# Redesigning a minibinder for a TerB family protein

The target is a TerB family tellurite resistance protein from a Cyclobacteriaceae bacterium.

Target sequence: MEQNTYFDALLYLLRVIVYADGVFDEDEVRAIKDICKQEDVSEEYYGDFVSRTKGFSEKKMYQNGIDMIQECTLDEQLRTFAWLYKIAEVDGKVHVKEVRFLLYSLRHTDIEFAQVEKKAGELPAILV

Starting binder sequence: MSEEEEGEEEVLEILRKARVPRRARKLVFLAYIAGEDEEEADRLLSTALSINRDFSPEIKEEARRVFRKVLEVHRRVYGQ

Predicted complex (target, then binder):
């Protein structure tokens, strides 16, 4: 399976943000899969990603996601954080502030949180 | 399971048993994984709690207590 930097960055960060108590359930898996469908990330690619990242610590997942998203285009970065925002809206207000926290924890970014909010309003709704 | 995986699982167990809202637990965990060291992780948590003004002082204090337990486990397991 040929790797895609944007797909991997998206998947790493989605996993980080939905992880709660060290458990995520069918609702969160379903949300990630819905986003994958919207972004043309095949079920095969998603399965390969899960396989490649088996056994990774959450710190490693976070660091890999942060490193890879910085290699993405501005549009890819904006779309990724917009998806994180939408999934956080579904899970509650804490997730929105976690998205803001993650955005401002990046070493370098030209994206303001207001841009993320606007972009999120333009993306399709996700199933909860 | 590696030492890193076992240590992270212990941290996650502490978080699951914590008597704080799920939102607060997630912020504690996020600060822990995002910090490159304990000092940075502590600063990140303080920032996250200050942004979340709807948390009561009791919830913020409990979140900090849980966070300190997490750091104690991390230091014991990873030798910081």
């Amino acid at each position: 399976m040929e790797q895609n930097t944007y797909f991997d960055a998206l998947l790493y960060l989605l996993r980080v943000i939905v992880y709660a108590d060290g458990v995520f359930d069918e609702d969160e898996v379903r949300a990630i899969k819905d986003i994958c469908k919207q972004e043309d990330v095949s079920e095969e690619y998603y399965g390969d990603f899960v396989s490649r990242t088996k056994g990774f610590s959450e710190k490693k997942m976070y660091q890999n996601g942060i490193d890879m998203i910085q290699e993405c285009t501005l549009d890819e970065q904006l779309r990724t954080f917009a998806w994180l925002y939408k999934i956080a809206e579904v899970d509650g207000k804490v997730h929105v502030k976690e998205v803001r926290f993650l955005l401002y924890s990046l070493r370098h970014t030209d994206i303001e949180f207001a841009q993320v909010e606007k972009k999120a309003g333009e993306l399709p709704a996700i199933l909860v | 399971m590696s030492e890193e995986e076992e240590g992270e699982e212990e941290v996650l167990e502490i978080l699951r048993k914590a008597r704080v809202p799920r939102r607060a637990r997630k912020l504690v965990f996020l600060a822990y994984i995002a910090g490159e060291d304990e000092e940075e992780a502590d600063r990140l948590l303080s920032t996250a709690l200050s942004i979340n003004r709807d948390f009561s002082p009791e919830i913020k204090e409990e979140a900090r207590r849980v966070f300190r337990k997490v750091l104690e486990v991390h230091r014991r397991v990873y030798g910081q």

Every structure and every effect on binding described here is computed, and none is measured.

## Step 1: E8Y, L12Y and I33Q

The binder's Glu8 hydrogen-bonds to the backbone of target Glu58 and Lys59. Leu12, also in helix 1, meets target Asp21 and Gly22, while Ile33 in helix 2 rests against target Lys59 and Tyr62. Do these replacements reduce the predicted hold?

Result: Yes, the predicted hold is reduced, so the starting design remains the baseline. No reliable pose emerges to show why.

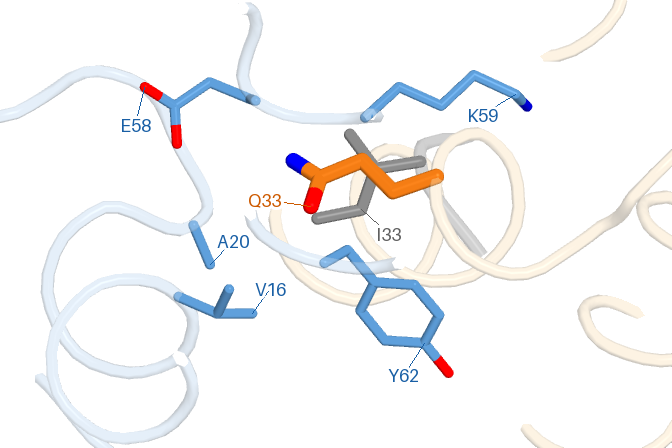
I33Q, with the old side chain gray, the new one orange, and target residues including Lys59 and Tyr62 blue. Throughout, dashed lines are the polar contacts of just the one model drawn; a bond that most other predictions lack is treated as absent in the text.

## Step 2: L12F and H74Y

Binder Leu12 lies on the target's Asp21–Gly22 loop, and His74 in helix 4 has no steady partner. True or false: this pair would favor predicted binding?

Result: True, and by a wide margin, making this the new baseline. Phe12 meets the same loop, Tyr74 grazes target Lys59, and binder Tyr78 now leans on that lysine too. A flat ring may cover the loop better than leucine, though the two replacements' effects cannot be separated.

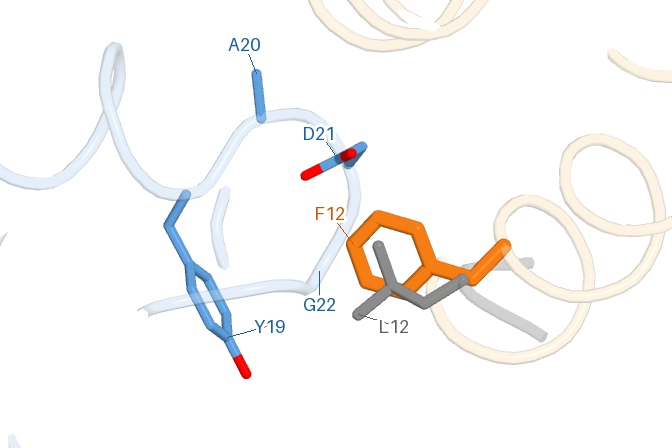
L12F beside target Tyr19, Ala20, Asp21 and Gly22.

## Step 3: E8Q, I33W and L44F

Binder Glu8 bonds to the target backbone, Ile33 sits against target Glu58, Lys59 and Tyr62, and Leu44 in helix 3 touches target Phe101. Does this trio gain predicted affinity?

Result: No, predicted affinity falls sharply. The pose is too uncertain to read, although losing a charge and adding a bulky tryptophan are both plausible causes.

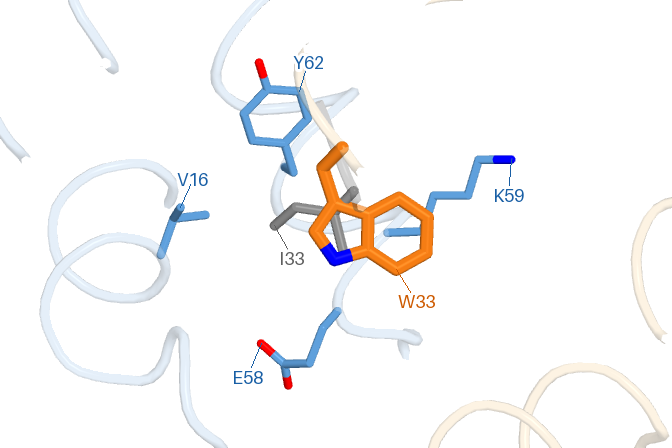
I33W near target Val16, Glu58, Lys59 and Tyr62.

## Step 4: F29Y and A34L

In binder helix 2, Phe29 contacts target Ala20 and Glu58, and Ala34 contacts target Tyr62 and Phe101. Is this pair an upgrade over the baseline?

Result: No, it is a large predicted downgrade. Tyr29 hydrogen-bonds to Glu58 but trades Ala20 for target Tyr19, Leu34 loses Phe101, and the binder shifts. Leucine may be too big for the space alanine fills.

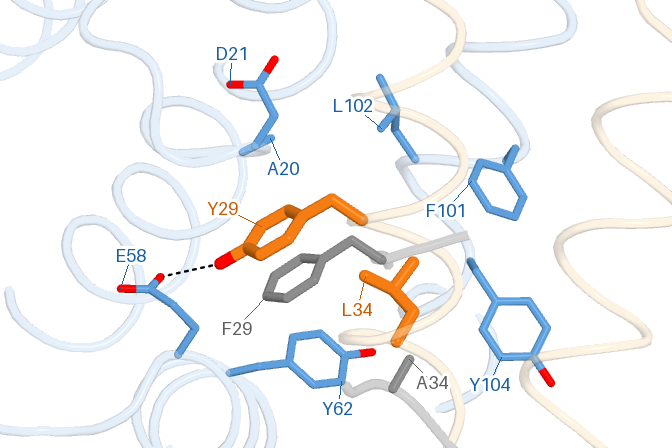
A34L and F29Y with target Ala20, Glu58, Tyr62 and Phe101.

## Step 5: E8D and L27I

Binder Glu8 bonds to the backbone of target Glu58 and Lys59, while Leu27 in helix 2 only brushes target Glu98. Is the variant better, worse or tied?

Result: Better in the prediction, and both replacements carry forward. Asp8 keeps the backbone bond to Glu58 despite their like charges, and Ile27 settles against Glu98. Glu58 begins a target helix, where exposed backbone NH groups welcome an acid. Aspartate may suit that spot, or isoleucine's closer fit may supply the gain.

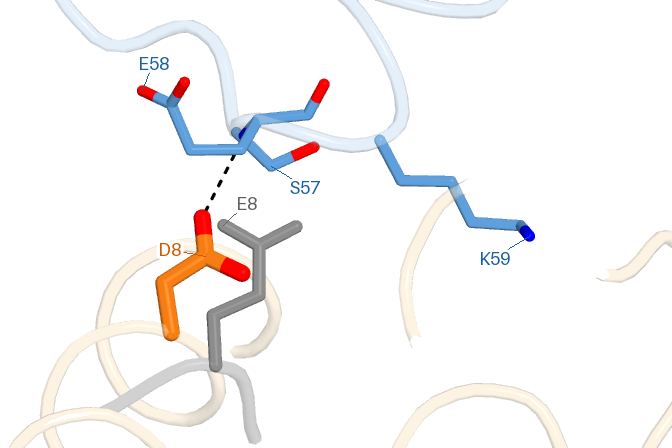
E8D beside target Ser57, Glu58 and Lys59.

## Step 6: A31L, S46T and D54E

Binder Ala31 in helix 2 and Ser46 in helix 3 lack steady contacts, while the loop residue Asp54 hydrogen-bonds to target His95. What is the predicted binding outcome?

Result: A large reduction. Glu54 loses the hydrogen bond, Leu31 only skims target Phe101, and Thr46 finds no partner. Extra bulk at position 31 might disturb how helix 2 sits.

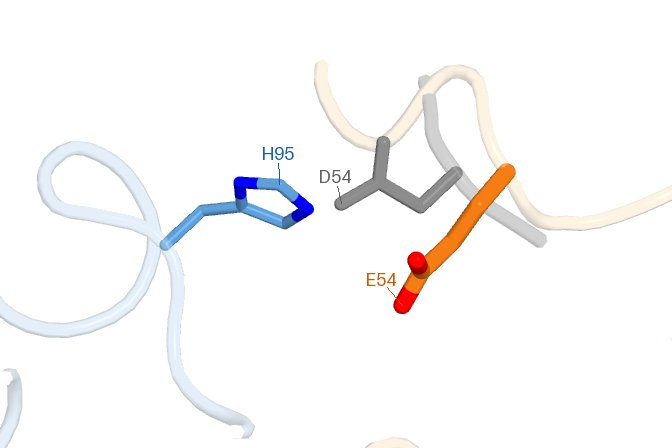
D54E next to target His95.

## Step 7: R23S, T47E and I51G

Binder Arg23 in helix 2 hydrogen-bonds to target His95. In helix 3, Thr47 has no steady contact and Ile51 grazes target Lys97. Do these replacements loosen the predicted hold?

Result: No, the predicted hold becomes firmer, and this is the new baseline. Ser23 still touches His95, while Glu47 and Gly51 have no steady partners. Salt bridges form from binder Lys26 to target Glu98 and from binder Asp54 to Lys97, and Ile27 reaches target Phe101. The benefit may be indirect, with smaller side chains letting their neighbors settle.

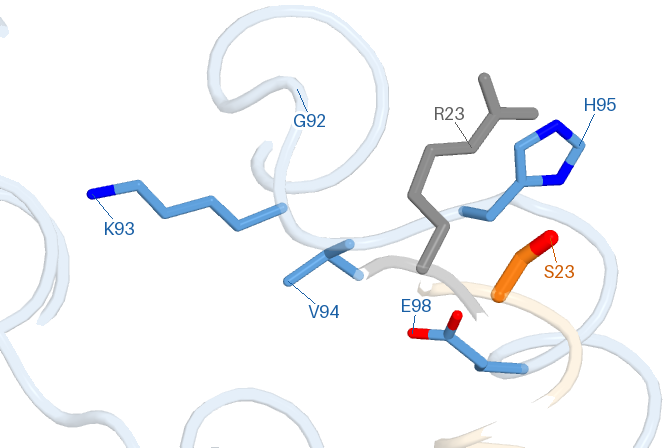
R23S with target Lys93, Val94, His95 and Glu98.

## Step 8: E4N, E5M and A34M

In binder helix 1, Glu4 hydrogen-bonds to target Ser57 and Glu5 touches target Gly55. Ala34 nestles against target Tyr62 and Phe101. True or false: these changes would favor predicted binding?

Result: False; they strongly disfavor it. All three positions keep their neighbors, but Asn4 lacks the hydrogen bond. Crowding at position 34 is again a suspect, as is the removal of negative charge.

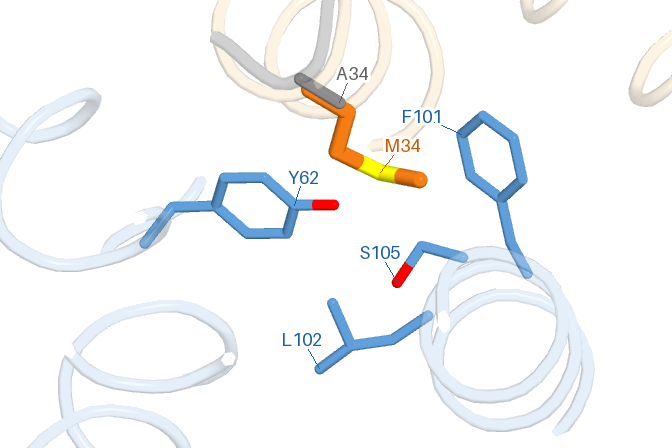
A34M near target Tyr62, Phe101 and Leu102.

## Step 9: F12V, A48L and F55L

Binder Phe12 covers target Tyr19, Asp21 and Gly22. Ala48 in helix 3 meets target Phe101, and the loop residue Phe55 lies against target Lys97. Is this a predicted gain in affinity?

Result: No, predicted affinity drops. Val12 loses Tyr19 and Leu55 leaves Lys97. Leu48 keeps Phe101, but binder Ile27 loses its packing. Reduced surface coverage probably contributes.

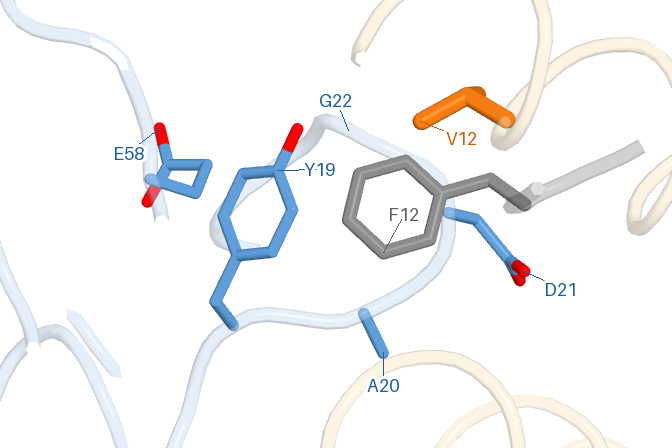
F12V beside target Tyr19, Asp21 and Gly22.

## Step 10: F29Y and A31T

Binder Phe29 rests on target Ala20 and Glu58, and Ala31 now touches target Phe101. Do these more polar side chains make an upgrade?

Result: No, the prediction is a steep downgrade. Both keep their partners, and Tyr29 adds a hydrogen bond to Glu58, but binder Glu4 and Lys26 lose hydrogen bonds. Both Tyr29 variants fare badly, suggesting that the new bond may not repay the cost of burying a hydroxyl, although neither tests it alone.

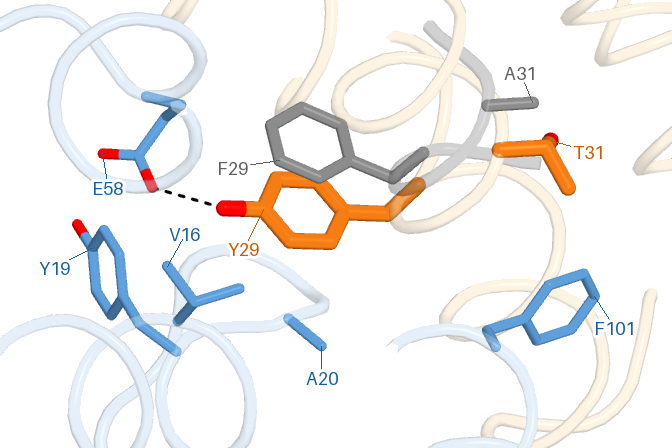
F29Y and A31T with target Ala20, Glu58 and Phe101.

## Step 11: E5A and D8N

Binder Glu5 touches target Gly55, and Asp8 bonds to the backbone of target Glu58. Is removing both acids better, worse or a tie?

Result: Much worse for predicted binding. Ala5 loses contact, and Asn8 only grazes Glu58, without the bond. Asparagine is nearly aspartate's size, which suggests that charge matters at the tip of this target helix.

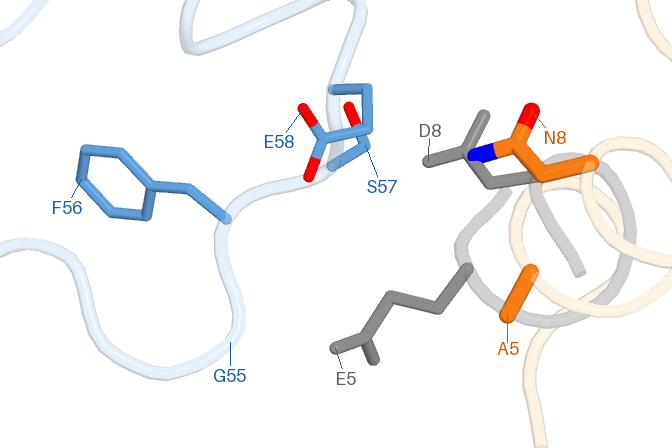
D8N and E5A along target Gly55, Phe56, Ser57 and Glu58.

## Step 12: K26E and E36D

Binder Lys26 in helix 2 forms a salt bridge with target Glu98 and bonds to the backbone of target Lys93. The loop residue Glu36 brushes target Lys59. What happens to predicted binding?

Result: It declines. Glu26 loses both interactions and sits near target Asp21 and Asp91, while Asp36 makes only glancing contacts. The binder shifts, probably because the reversed charge is repelled by this acidic patch.

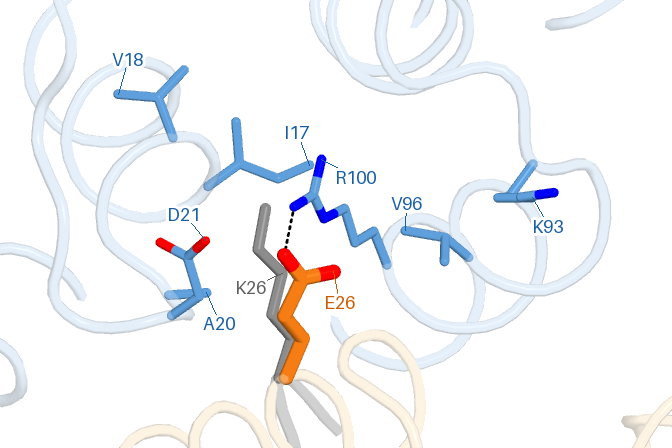
K26E near target Ala20, Asp21 and Lys93.

## Step 13: E5D and Y74L

Binder Glu5 lies against target Gly55, and Tyr74 lightly touches target Lys59. Do smaller side chains here reduce the predicted hold?

Result: Yes, the predicted hold weakens. Asp5 only skims the target loop from Gly55 to Ser57, and Leu74 has no steady partner. Both positions may need the longer reach.

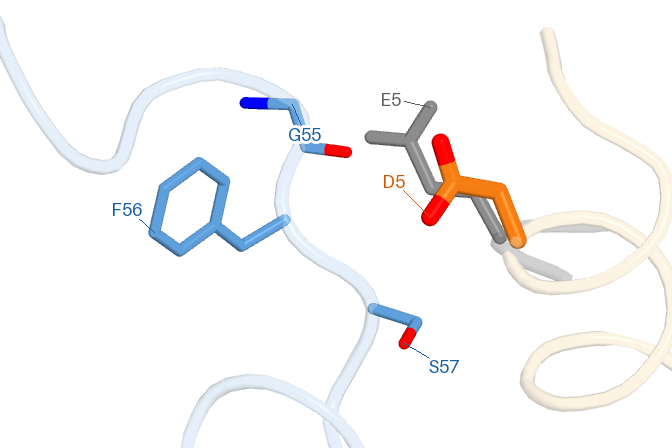
E5D beside target Gly55, Phe56 and Ser57.

## Step 14: F12T and L30I

Binder Phe12 spans target Tyr19, Asp21 and Gly22, while Leu30 in helix 2 fits among target Ala20, Glu98 and Phe101. True or false: this pair would favor predicted binding?

Result: False; it disfavors it. Thr12 hardly reaches the loop, and Ile30 keeps only faint contacts with target Ile17, Ala20 and Leu102. Both new side chains branch close to the backbone, a shape that may fill these sites poorly.

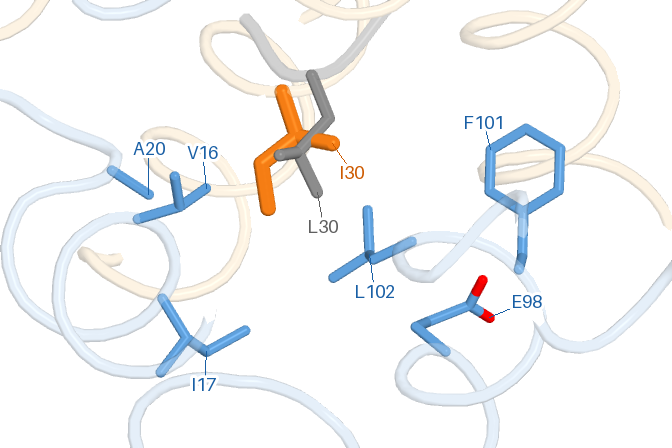
L30I among target Ile17, Ala20, Glu98, Phe101 and Leu102.

## Step 15: I27F and Y74Q

Binder Ile27 contacts target Glu98 and Phe101, and Tyr74 grazes target Lys59. Do these replacements raise predicted affinity?

Result: No, they lower it. Phe27 adds target Lys97 and Gln74 hydrogen-bonds to Lys59, but binder Glu4 lets go of target Ser57 and Ile33 loses its backbone bond to Lys59. The local gains seem to cost fit elsewhere.

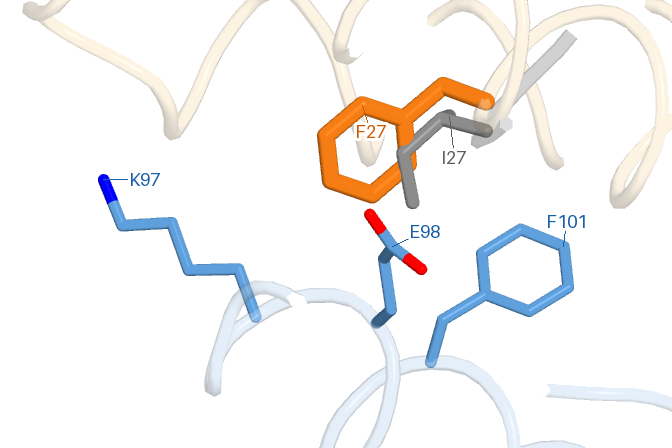
I27F with target Lys97, Glu98 and Phe101.

## Step 16: G35S and D54S

Both positions lie in binder loops. Gly35 bonds through its backbone to target Lys59, and Asp54 forms a salt bridge with target Lys97. Are two serines an upgrade?

Result: No, this is a predicted sideways move, and the baseline stays. Ser35 preserves the backbone bond, while Ser54 loses the bridge. That bridge may be dispensable, or new ones from binder Arg22 to target Asp25 and Glu28 may compensate.

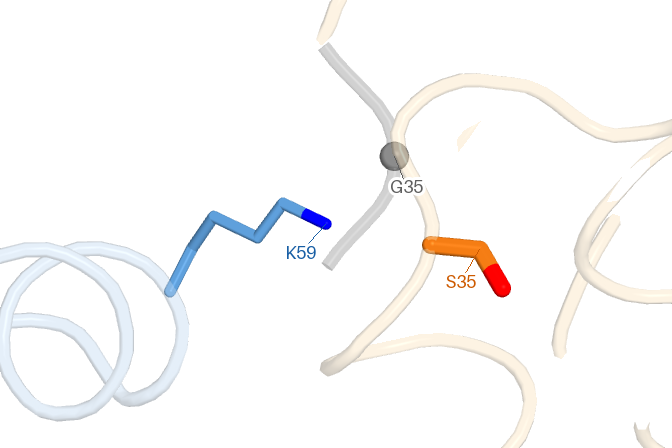
G35S next to target Lys59.

## Step 17: E5F and I33V

Binder Glu5 meets target Gly55, and Ile33 sits against target Glu58, Lys59 and Tyr62. Which tag fits this variant: better, worse or tie?

Result: Worse, by the prediction. Phe5 and Val33 keep the same partners, so the contacts offer little explanation. Valine may fill its site less completely, or the charge at position 5 may matter.

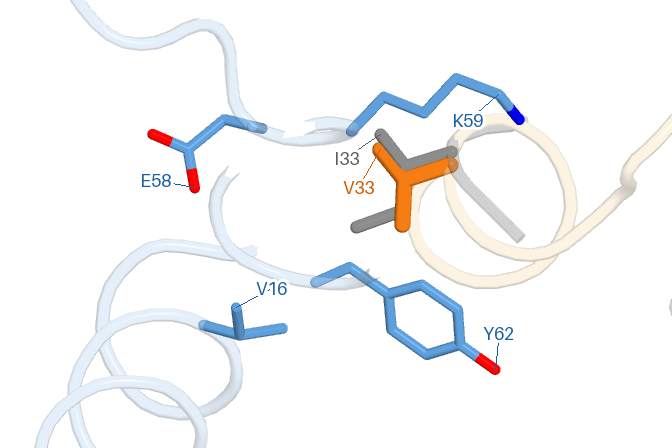
I33V near target Val16, Glu58, Lys59 and Tyr62.

## Step 18: Y32M and A48I

Binder Tyr32 in helix 2 brushes target Lys59, and Ala48 rests on target Phe101. What is the predicted effect on binding?

Result: A large reduction. Met32 still only brushes Lys59, Ile48 scarcely meets Phe101 despite its size, and binder Glu4 and Lys26 lose hydrogen bonds. Extra bulk at position 48 may push the binder out of place.

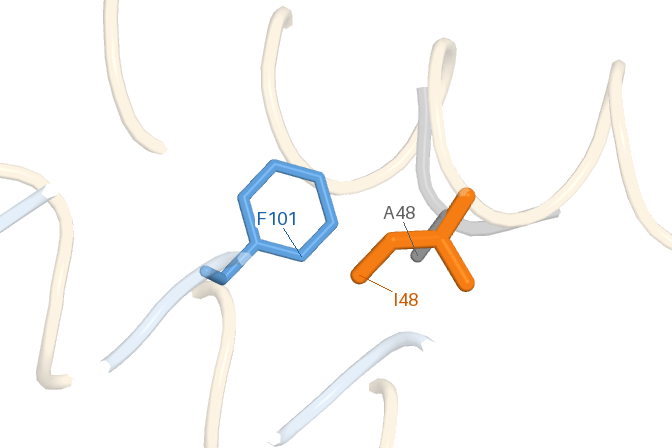
A48I beside target Phe101, with the old binder laid onto the new pose.

## What this target wants

The best design is the baseline from step 7, carrying E8D, L12F, R23S, L27I, T47E, I51G and H74Y. It is predicted to bind far better than the start, with a confidently modelled interface.

Final binder sequence: MSEEEEGDEEVFEILRKARVPRSARKIVFLAYIAGEDEEEADRLLSEALSGNRDFSPEIKEEARRVFRKVLEVYRRVYGQ

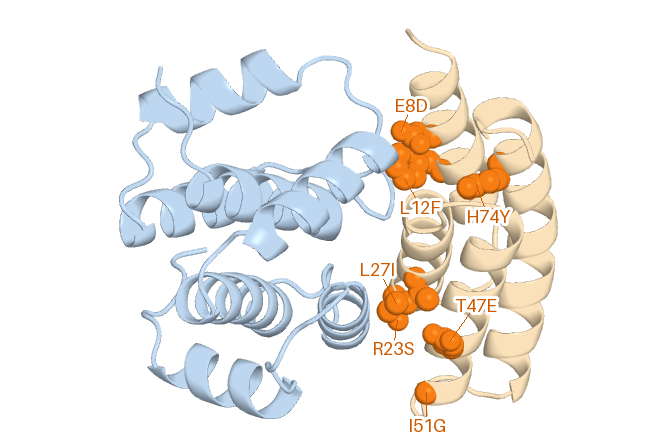
The final complex, with the target pale blue, the binder pale orange, and side chains that differ from the start as orange spheres.

Because replacements always come in groups here, preferences at single positions are inferences. The predictions favor a snug, nonpolar face on binder helix 2, with Ile27, Phe29, Leu30 and Ile33 covering the area around target Ala20, Tyr62 and Phe101. They also favor alanine at binder positions 31, 34 and 48, beside Phe101: every variant enlarging one of these fares worse.

Around that core, the favored binder has Phe12 over the target's Asp21–Gly22 loop, an acid at position 8 for the backbone of target Glu58, and a positive Lys26 facing target Glu98. It keeps glutamates at positions 4 and 5, and tyrosines at 74 and 78 near target Lys59. Its loop positions 35 and 54 appear more forgiving, tolerating serine together.

The predictions discourage designs that neutralize binder position 8, reverse the charge at 26, shrink 12, add a hydroxyl at 29, or reshape 30 or 33. They also caution against chasing a new hydrogen bond when it unsettles the fit elsewhere.